# A nanobody against the helical surface of ZapA

The binder covers a helical surface of the cell division protein ZapA from Selenomonadaceae, where leucines and tyrosines lie among acidic side chains. None of these nanobodies has been made or assayed, so structures and binding outcomes alike are predictions.

Target sequence: MEKKKVVVEIFGEVYPLKSDEPADYVRQLAKLVDDNMRDVAKKTRSFSGTKIGVLAALQLADEYYKLKKDYDELLALLEEPKG

Starting nanobody (VHH): QLQLVESGGGLVQPGGSLRLSCAASGFTFSDYTMAWVRQPHGKGLEYIATISTSGYFKYYSDSVKGRFTISRDNAKNTLYLQMNSLKPEDTAMYYCARLDLSGSDRRLYKGQGTQVTVSS

Folding the sequences together gives this model.
Amino acid sequence: MEKKKVVVEIFGEVYPLKSDEPADYVRQLAKLVDDNMRDVAKKTRSFSGTKIGVLAALQLADEYYKLKKDYDELLALLEEPKG
Amino acid sequence: QLQLVESGGGLVQPGGSLRLSCAASGFTFSDYTMAWVRQPHGKGLEYIATISTSGYFKYYSDSVKGRFTISRDNAKNTLYLQMNSLKPEDTAMYYCARLDLSGSDRRLYKGQGTQVTVSS
């Protein structure tokens, strides 16, 4: 099955992407990145799109790892005897 | 002072839907990973779903994946669980839970719960 072309806009720039995922999913990813870059732009006074992009990626990575840690801790707590 | 108040439970037929809400107060809601857990009568707590602080990332247990959707509105200090295609085995007390990110207070803080009963 051929990859589909999906055109998205992220932080004011247009990206023609090729993906074997549904177009709605690709657009959801683009919105997530766009929201995160705009949030970083509010918190920094950087004008560089590249720097904002790197900081947005770091923020997303940080949130992912924190969620993973909290998920692992939740599972451990649920396996403990009732206190 | 920490409060988590679940609501939206009730009696529903198999295949039906419910939306649970959890009102949070007494802490900075947007700083914490949140979760839903449930307790069927006479059984231990069962994991349902988790959601990251900004809501970007979500995990689900296999038993509810594809049927339930966790979400949050940080401006309203509210956590949600949309439950679709409900089954009798979903019958349980449902709890909203806050997870501690620091690890210094490794506790599961939960509310009083809201009962969901799925019965024909």
């Amino acid at each position: 099955m051929e990859k589909k072309k999906v055109v998205v806009e992220i932080f004011g720039e247009v990206y023609p992407l090729k993906s074997d995922e549904p177009a709605d999913y690709v657009r959801q990813l683009a919105k997530l990145v766009d929201d995160n870059m705009r949030d970083v732009a509010k918190k920094t006074r950087s004008f560089s799109g590249t720097k904002i992009g790197v900081l947005a990626a770091l923020q997303l990575a940080d949130e992912y790892y924190k969620l993973k840690k909290d998920y692992d801790e939740l599972l451990a707590l649920l396996e403990e005897p009732k206190g | 002072q920490l409060q988590l108040v679940e609501s939206g439970g009730g009696l529903v037929q198999p295949g039906g839907s419910l939306r649970l809400s959890c009102a949070a107060s007494g802490f900075t809601f947007s700083d914490y990973t949140m979760a839903w857990v449930r307790q069927p009568h006479g059984k231990g707590l069962e994991y349902i779903a988790t959601i990251s602080t900004s809501g970007y990332f979500k995990y689900y247990s296999d038993s509810v994946k594809g049927r339930f959707t966790i979400s949050r509105d940080n401006a309203k200090n509210t956590l949600y669980l949309q439950m679709n295609s409900l089954k009798p085995e979903d019958t349980a007390m449902y709890y909203c839970a806050r997870l501690d990110l620091s690890g210094s207070d490794r506790r599961l803080y939960k509310g009083q719960g809201t009962q969901v009963t799925v019965s024909s």

Numbering is sequential along each chain and follows no antibody scheme. The starting design is the first lead, and each variant is built on the current lead and compared with it.

## The loops facing target Glu63 and Asp70

Computationally, the binder carrying p.Leu99Asp binds far less favorably than the current lead. Binder Leu99 rests against target Asp70 and Leu74, whereas the variant has no reliable placement. Aspartate probably both removes a hydrophobic contact and repels Asp70.

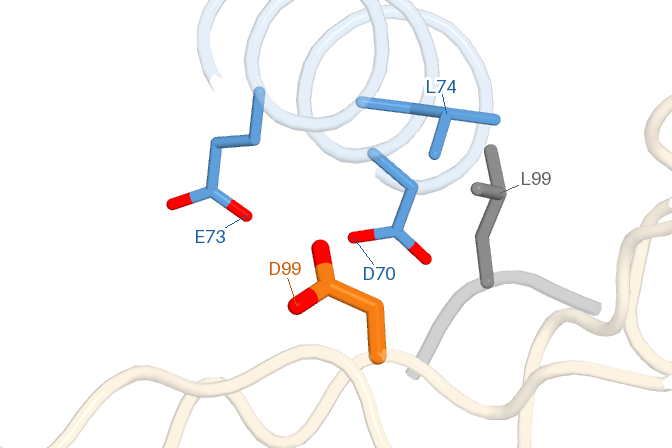
Binder p.Leu99Asp beside target Asp70, Glu73 and Leu74, with the old side chain gray, the new one orange and target residues blue. Only one of the repeated predictions is pictured each time, with dashes for its possible hydrogen bonds; the text follows the consensus of the predictions, so the two can differ.

Within the binder, p.Ser52Leu sharply decreases predicted affinity. Binder Ser52 hydrogen-bonds to target Glu63 and sits against Leu67. With leucine, which is larger and has no hydroxyl, no convincing complex emerges.

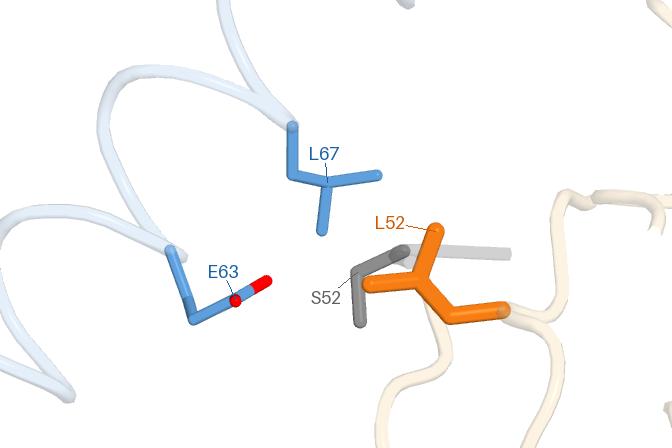
Binder p.Ser52Leu beside target Glu63 and Leu67.

Carrying p.Ser54Gly and p.Asp100Pro, the binder is predicted to bind better than the current lead. Binder Gly54 keeps the backbone hydrogen bond to target Glu63, and binder Pro100 meets target Asp70, where aspartate had no stable contact. Binder Leu101 leaves Asp70 for target Leu77 and gains a backbone hydrogen bond to target Glu73. Proline may stiffen the loop while removing a charge near an acidic surface, but neither mutation is tested alone. Both carry forward.

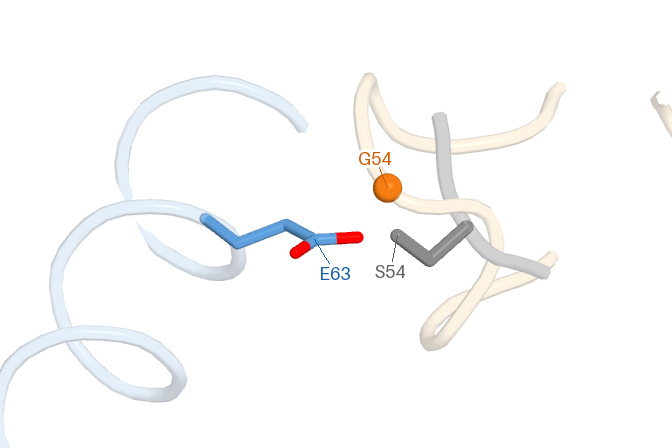
Binder p.Ser54Gly beside target Glu63.

With p.Ser52Phe, modelled affinity falls steeply. The serine's contacts with target Glu63 and Leu67 give way to an uncertain binding mode, plausibly because the ring has no room and cannot replace the hydrogen bond.

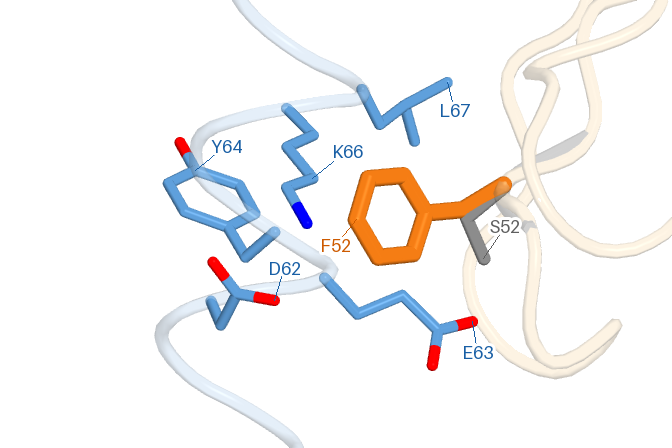
Binder p.Ser52Phe laid onto the earlier design's pose, with target Asp62, Glu63, Tyr64, Lys66 and Leu67.

## From target Glu73 to the Leu32 and Leu60 patch

Predicted affinity after p.Arg106Lys is essentially unchanged. Binder Arg106 lies against target Glu73 and forms a salt bridge with it. Lysine keeps only the bridge, suggesting that either positive side chain serves. The lead retains arginine.

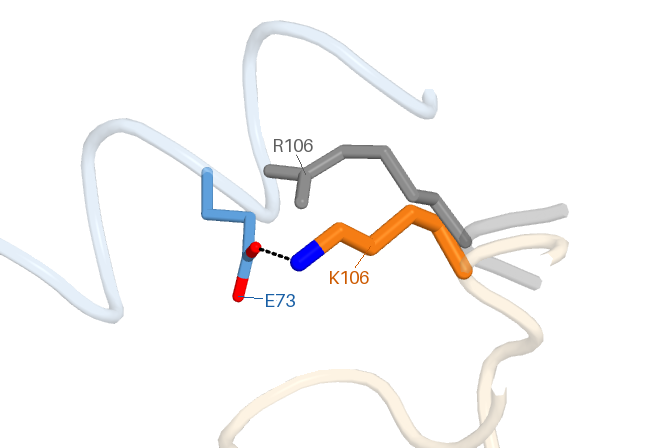
Binder p.Arg106Lys beside target Glu73.

The computed binding call for p.Phe57Tyr is a loss. Both rings contact target Leu60, Glu63, Tyr64 and Leu67, and tyrosine adds a hydrogen bond to the Leu60 backbone. The contacts do not explain the loss, though removing water from the hydroxyl may cost more than the bond returns.

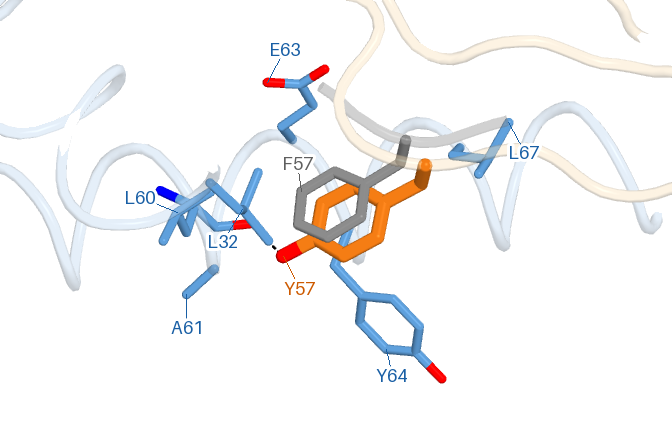
Binder p.Phe57Tyr among target Leu32, Leu60, Glu63, Tyr64 and Leu67.

Computationally, the binder carrying p.Thr33Asp compares favorably with the current lead. Binder Thr33 touches and hydrogen-bonds to target Asp70. Aspartate loses that bond, stays close despite the like charge, and adds contact with target Leu67. Meanwhile, binder Arg106 moves its salt bridge from target Glu73 to Glu80, and binder Leu101 loses its hydrogen bond to Glu73. These mixed changes offer no clear reason for the gain. The mutation joins the lead.

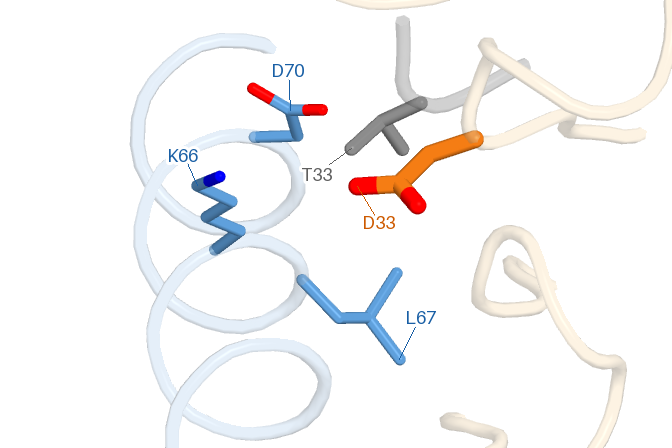
Binder p.Thr33Asp beside target Lys66, Leu67 and Asp70.

The p.Tyr56Glu mutation greatly decreases the binder's predicted affinity. In the lead, binder Tyr56 covers target Leu32, Asp35, Leu60 and Glu63, but the variant cannot be placed with confidence. A carboxylate is probably a poor match for this mixture of leucines and acids.

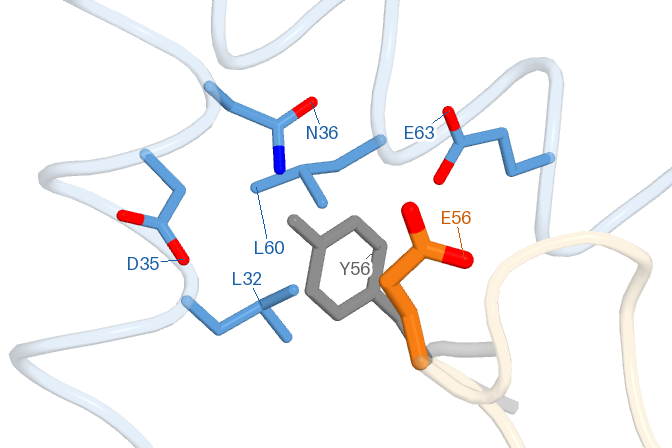
Binder p.Tyr56Glu among target Leu32, Asp35, Asn36, Leu60 and Glu63.

## Along the helix between target Leu74 and Glu63

Carrying p.Ala35Val and p.Arg106Tyr, the binder is expected to bind far worse than the current lead. Binder Val35 presses on target Leu74, which alanine only grazed, but binder Tyr106 gives up the salt bridge to target Glu80 and finds no lasting partner. Binder Leu101 and Leu108 also lose contact with target Glu73 and Leu74, respectively. Either mutation, or both, could be responsible.

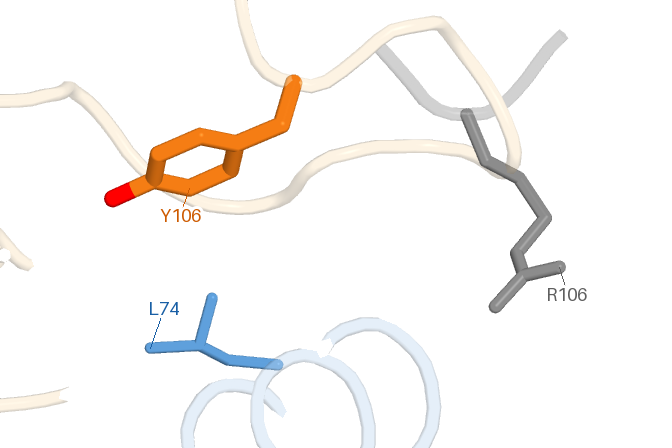
Binder p.Arg106Tyr with target Leu74, the old binder laid onto the new pose.

With p.Ser52Thr, computed affinity falls sharply. Threonine retains a hydroxyl that could in principle bond to target Glu63, yet the model finds no dependable arrangement. Even an added methyl branch appears too much beside target Glu63 and Leu67.

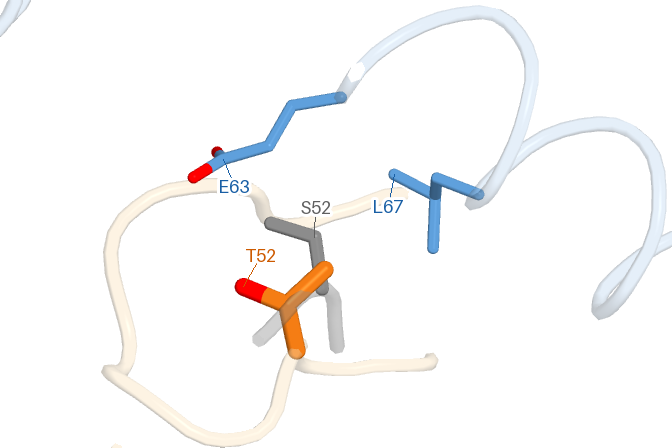
Binder p.Ser52Thr beside target Glu63 and Leu67.

Modelled affinity after p.Tyr59Met is about the same. Both side chains lie across target Leu67, Lys68 and Tyr71, so nonpolar coverage may matter more here than an aromatic ring. The lead keeps tyrosine.

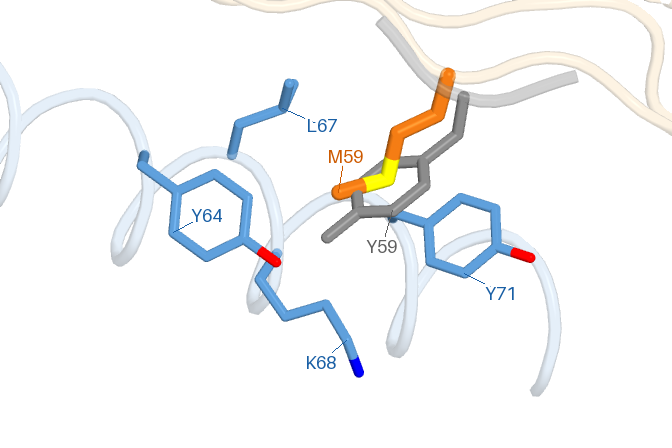
Binder p.Tyr59Met beside target Tyr64, Leu67, Lys68 and Tyr71.

The predicted binding call for p.Thr53Asn is no appreciable change. Either residue only brushes target Glu63. Binder Arg106 loses its salt bridge to target Glu80, which suggests that this bridge is dispensable. Threonine stays.

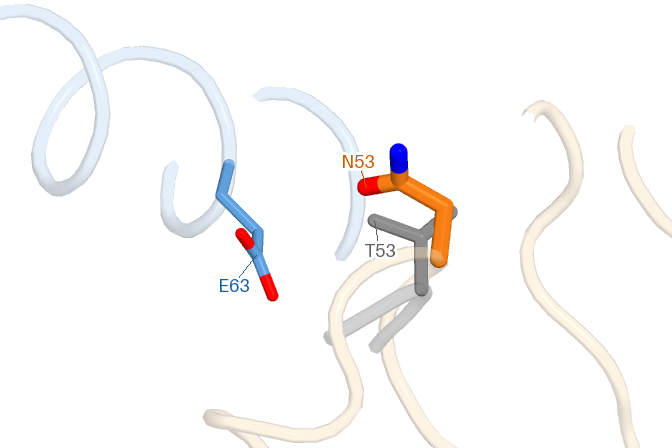
Binder p.Thr53Asn beside target Glu63.

## Around target Glu63 and Leu67

Computationally, the p.Ser52Tyr variant binds much less favorably than the current lead. Serine's fit against target Glu63 and Leu67 is replaced by a poorly defined complex. Tyrosine has a hydroxyl, but carries it on a ring that is probably too large for the site.

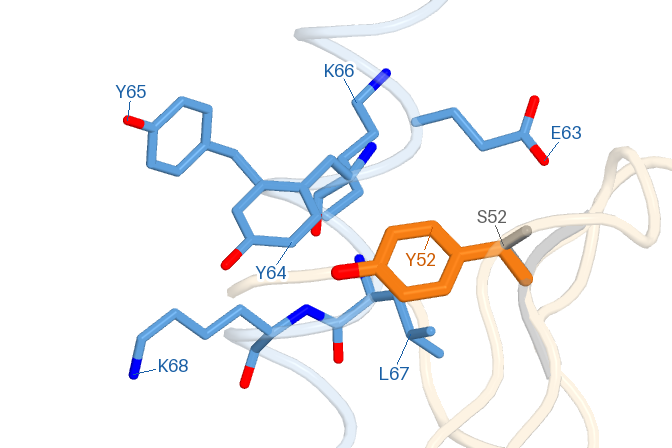
Binder p.Ser52Tyr laid onto the earlier design's pose, with target Glu63 through Lys68.

Within the binder, p.Tyr56Asn increases predicted affinity. Asparagine keeps the contacts with target Leu32, Leu60 and Glu63, drops the one with Asp35, and hydrogen-bonds to Glu63 through both backbone and side chain. A short, neutral amide can donate to this carboxylate, which may explain why it fares so differently from glutamate. This variant becomes the current lead.

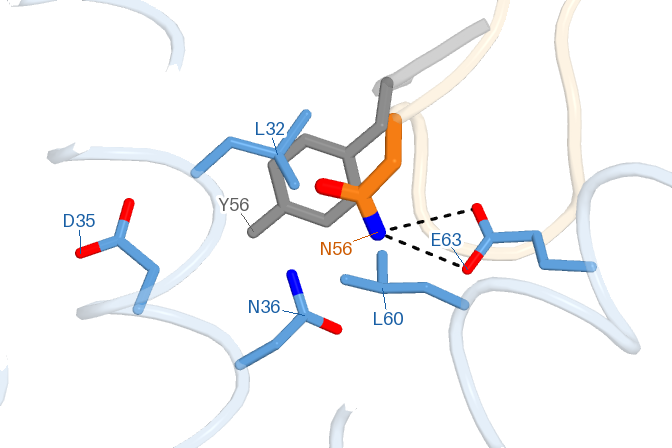
Binder p.Tyr56Asn among target Leu32, Asp35, Asn36, Leu60 and Glu63.

Carrying p.Asn56Gln and p.Phe57Tyr, the binder is predicted to bind far worse. In the lead, binder Asn56 bonds to target Glu63 while binder Phe57 contacts target Leu60, Glu63 and Tyr64. The variant settles into no trustworthy orientation. Glutamine's extra length may misplace the amide, but p.Phe57Tyr is already unfavorable on an earlier lead, so their shares are unresolved.

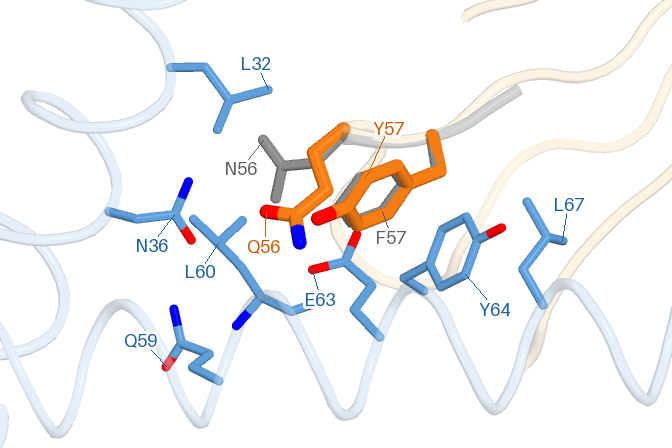
Binder p.Asn56Gln and p.Phe57Tyr laid onto the earlier design's pose, near target Leu32, Leu60, Glu63, Tyr64 and Leu67.

With p.Ser52Met, expected affinity falls a long way. Methionine cannot reproduce serine's hydrogen bond to target Glu63, and the binder's position becomes uncertain. Flexibility apparently does not make up for the extra bulk.

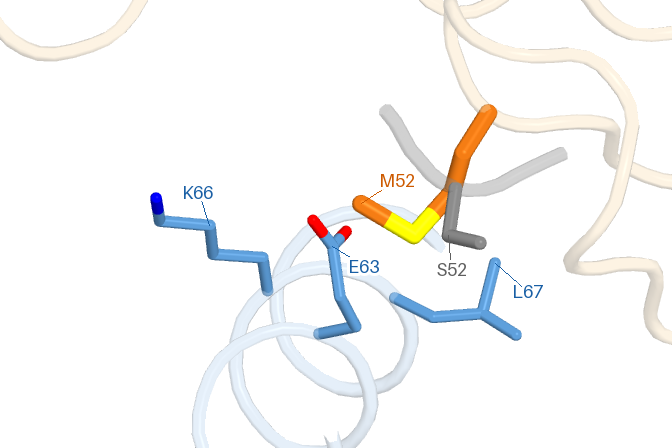
Binder p.Ser52Met beside target Glu63, Lys66 and Leu67.

Computed affinity after p.Asp33Asn and p.Gly54Asn is roughly unchanged. Binder Asn33 removes the like-charge pairing, still touches target Leu67, and hydrogen-bonds to target Asp70 and the Lys66 backbone. Binder Asn54 keeps the backbone bond to target Glu63 and adds packing and a side-chain bond, while binder Gly55 loses its backbone bond to that residue. The added hydrogen bonds bring no net benefit, and neither mutation is kept.

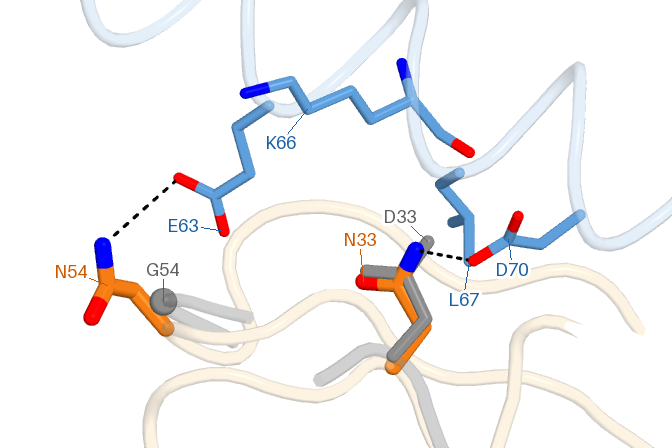
Binder p.Asp33Asn and p.Gly54Asn beside target Glu63, Lys66, Leu67 and Asp70.

The modelled binding call for p.Thr50Tyr is a large loss. Binder Thr50 makes only glancing contact with target Leu67, Tyr71 and Leu74, and tyrosine leaves the complex unresolved. Any space there is probably too small for a ring.

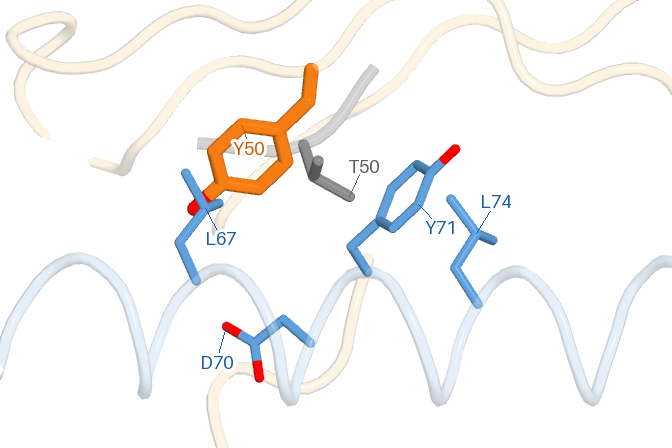
Binder p.Thr50Tyr beside target Leu67, Asp70, Tyr71 and Leu74.

## The whole interface

The best design combines p.Thr33Asp, p.Ser54Gly, p.Tyr56Asn and p.Asp100Pro. It is predicted to bind far better than the starting nanobody, with moderate confidence in the modelled interface.

Final sequence: QLQLVESGGGLVQPGGSLRLSCAASGFTFSDYDMAWVRQPHGKGLEYIATISTGGNFKYYSDSVKGRFTISRDNAKNTLYLQMNSLKPEDTAMYYCARLPLSGSDRRLYKGQGTQVTVSS

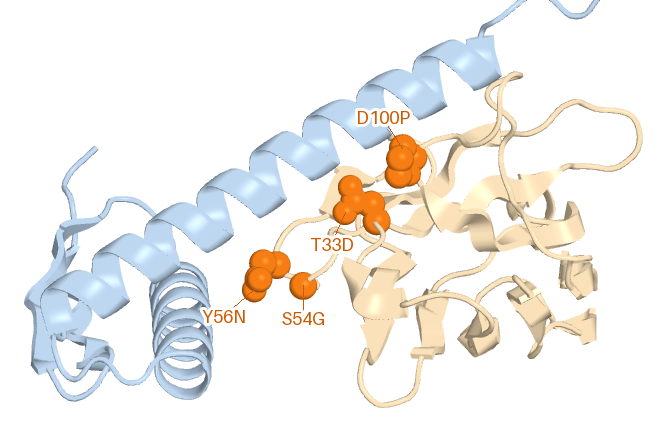
The final complex, with the target pale blue, the binder pale orange and side chains that differ from the start as orange spheres.

The predictions favor a compact set of hydrogen-bond donors around target Glu63: the side chains of binder Ser52 and Asn56, supported by the backbone of binder residues 54 to 56. Position 52 appears to need serine's small size, since every replacement tried is larger and fares far worse, with or without a hydroxyl.

They also favor nonpolar cover along the helix. Binder Phe57 meets target Leu60 and Tyr64, and tyrosine or methionine at binder position 59 spans target Leu67 and Tyr71. Binder Leu99 covers target Leu74, while binder Leu45, Tyr47, Leu101 and Leu108, none of them varied, extend the cover toward target Leu78. Near target Asp70, binder position 33 prefers aspartate to threonine for unclear reasons, and binder Pro100 is supported only together with Gly54. Binder position 53 tolerates asparagine, and 106 tolerates lysine.

In the binder, the predictions argue against acids at 56 and 99, tyrosine at 50 and 57, added bulk at 52, and the pairing of Val35 with Tyr106.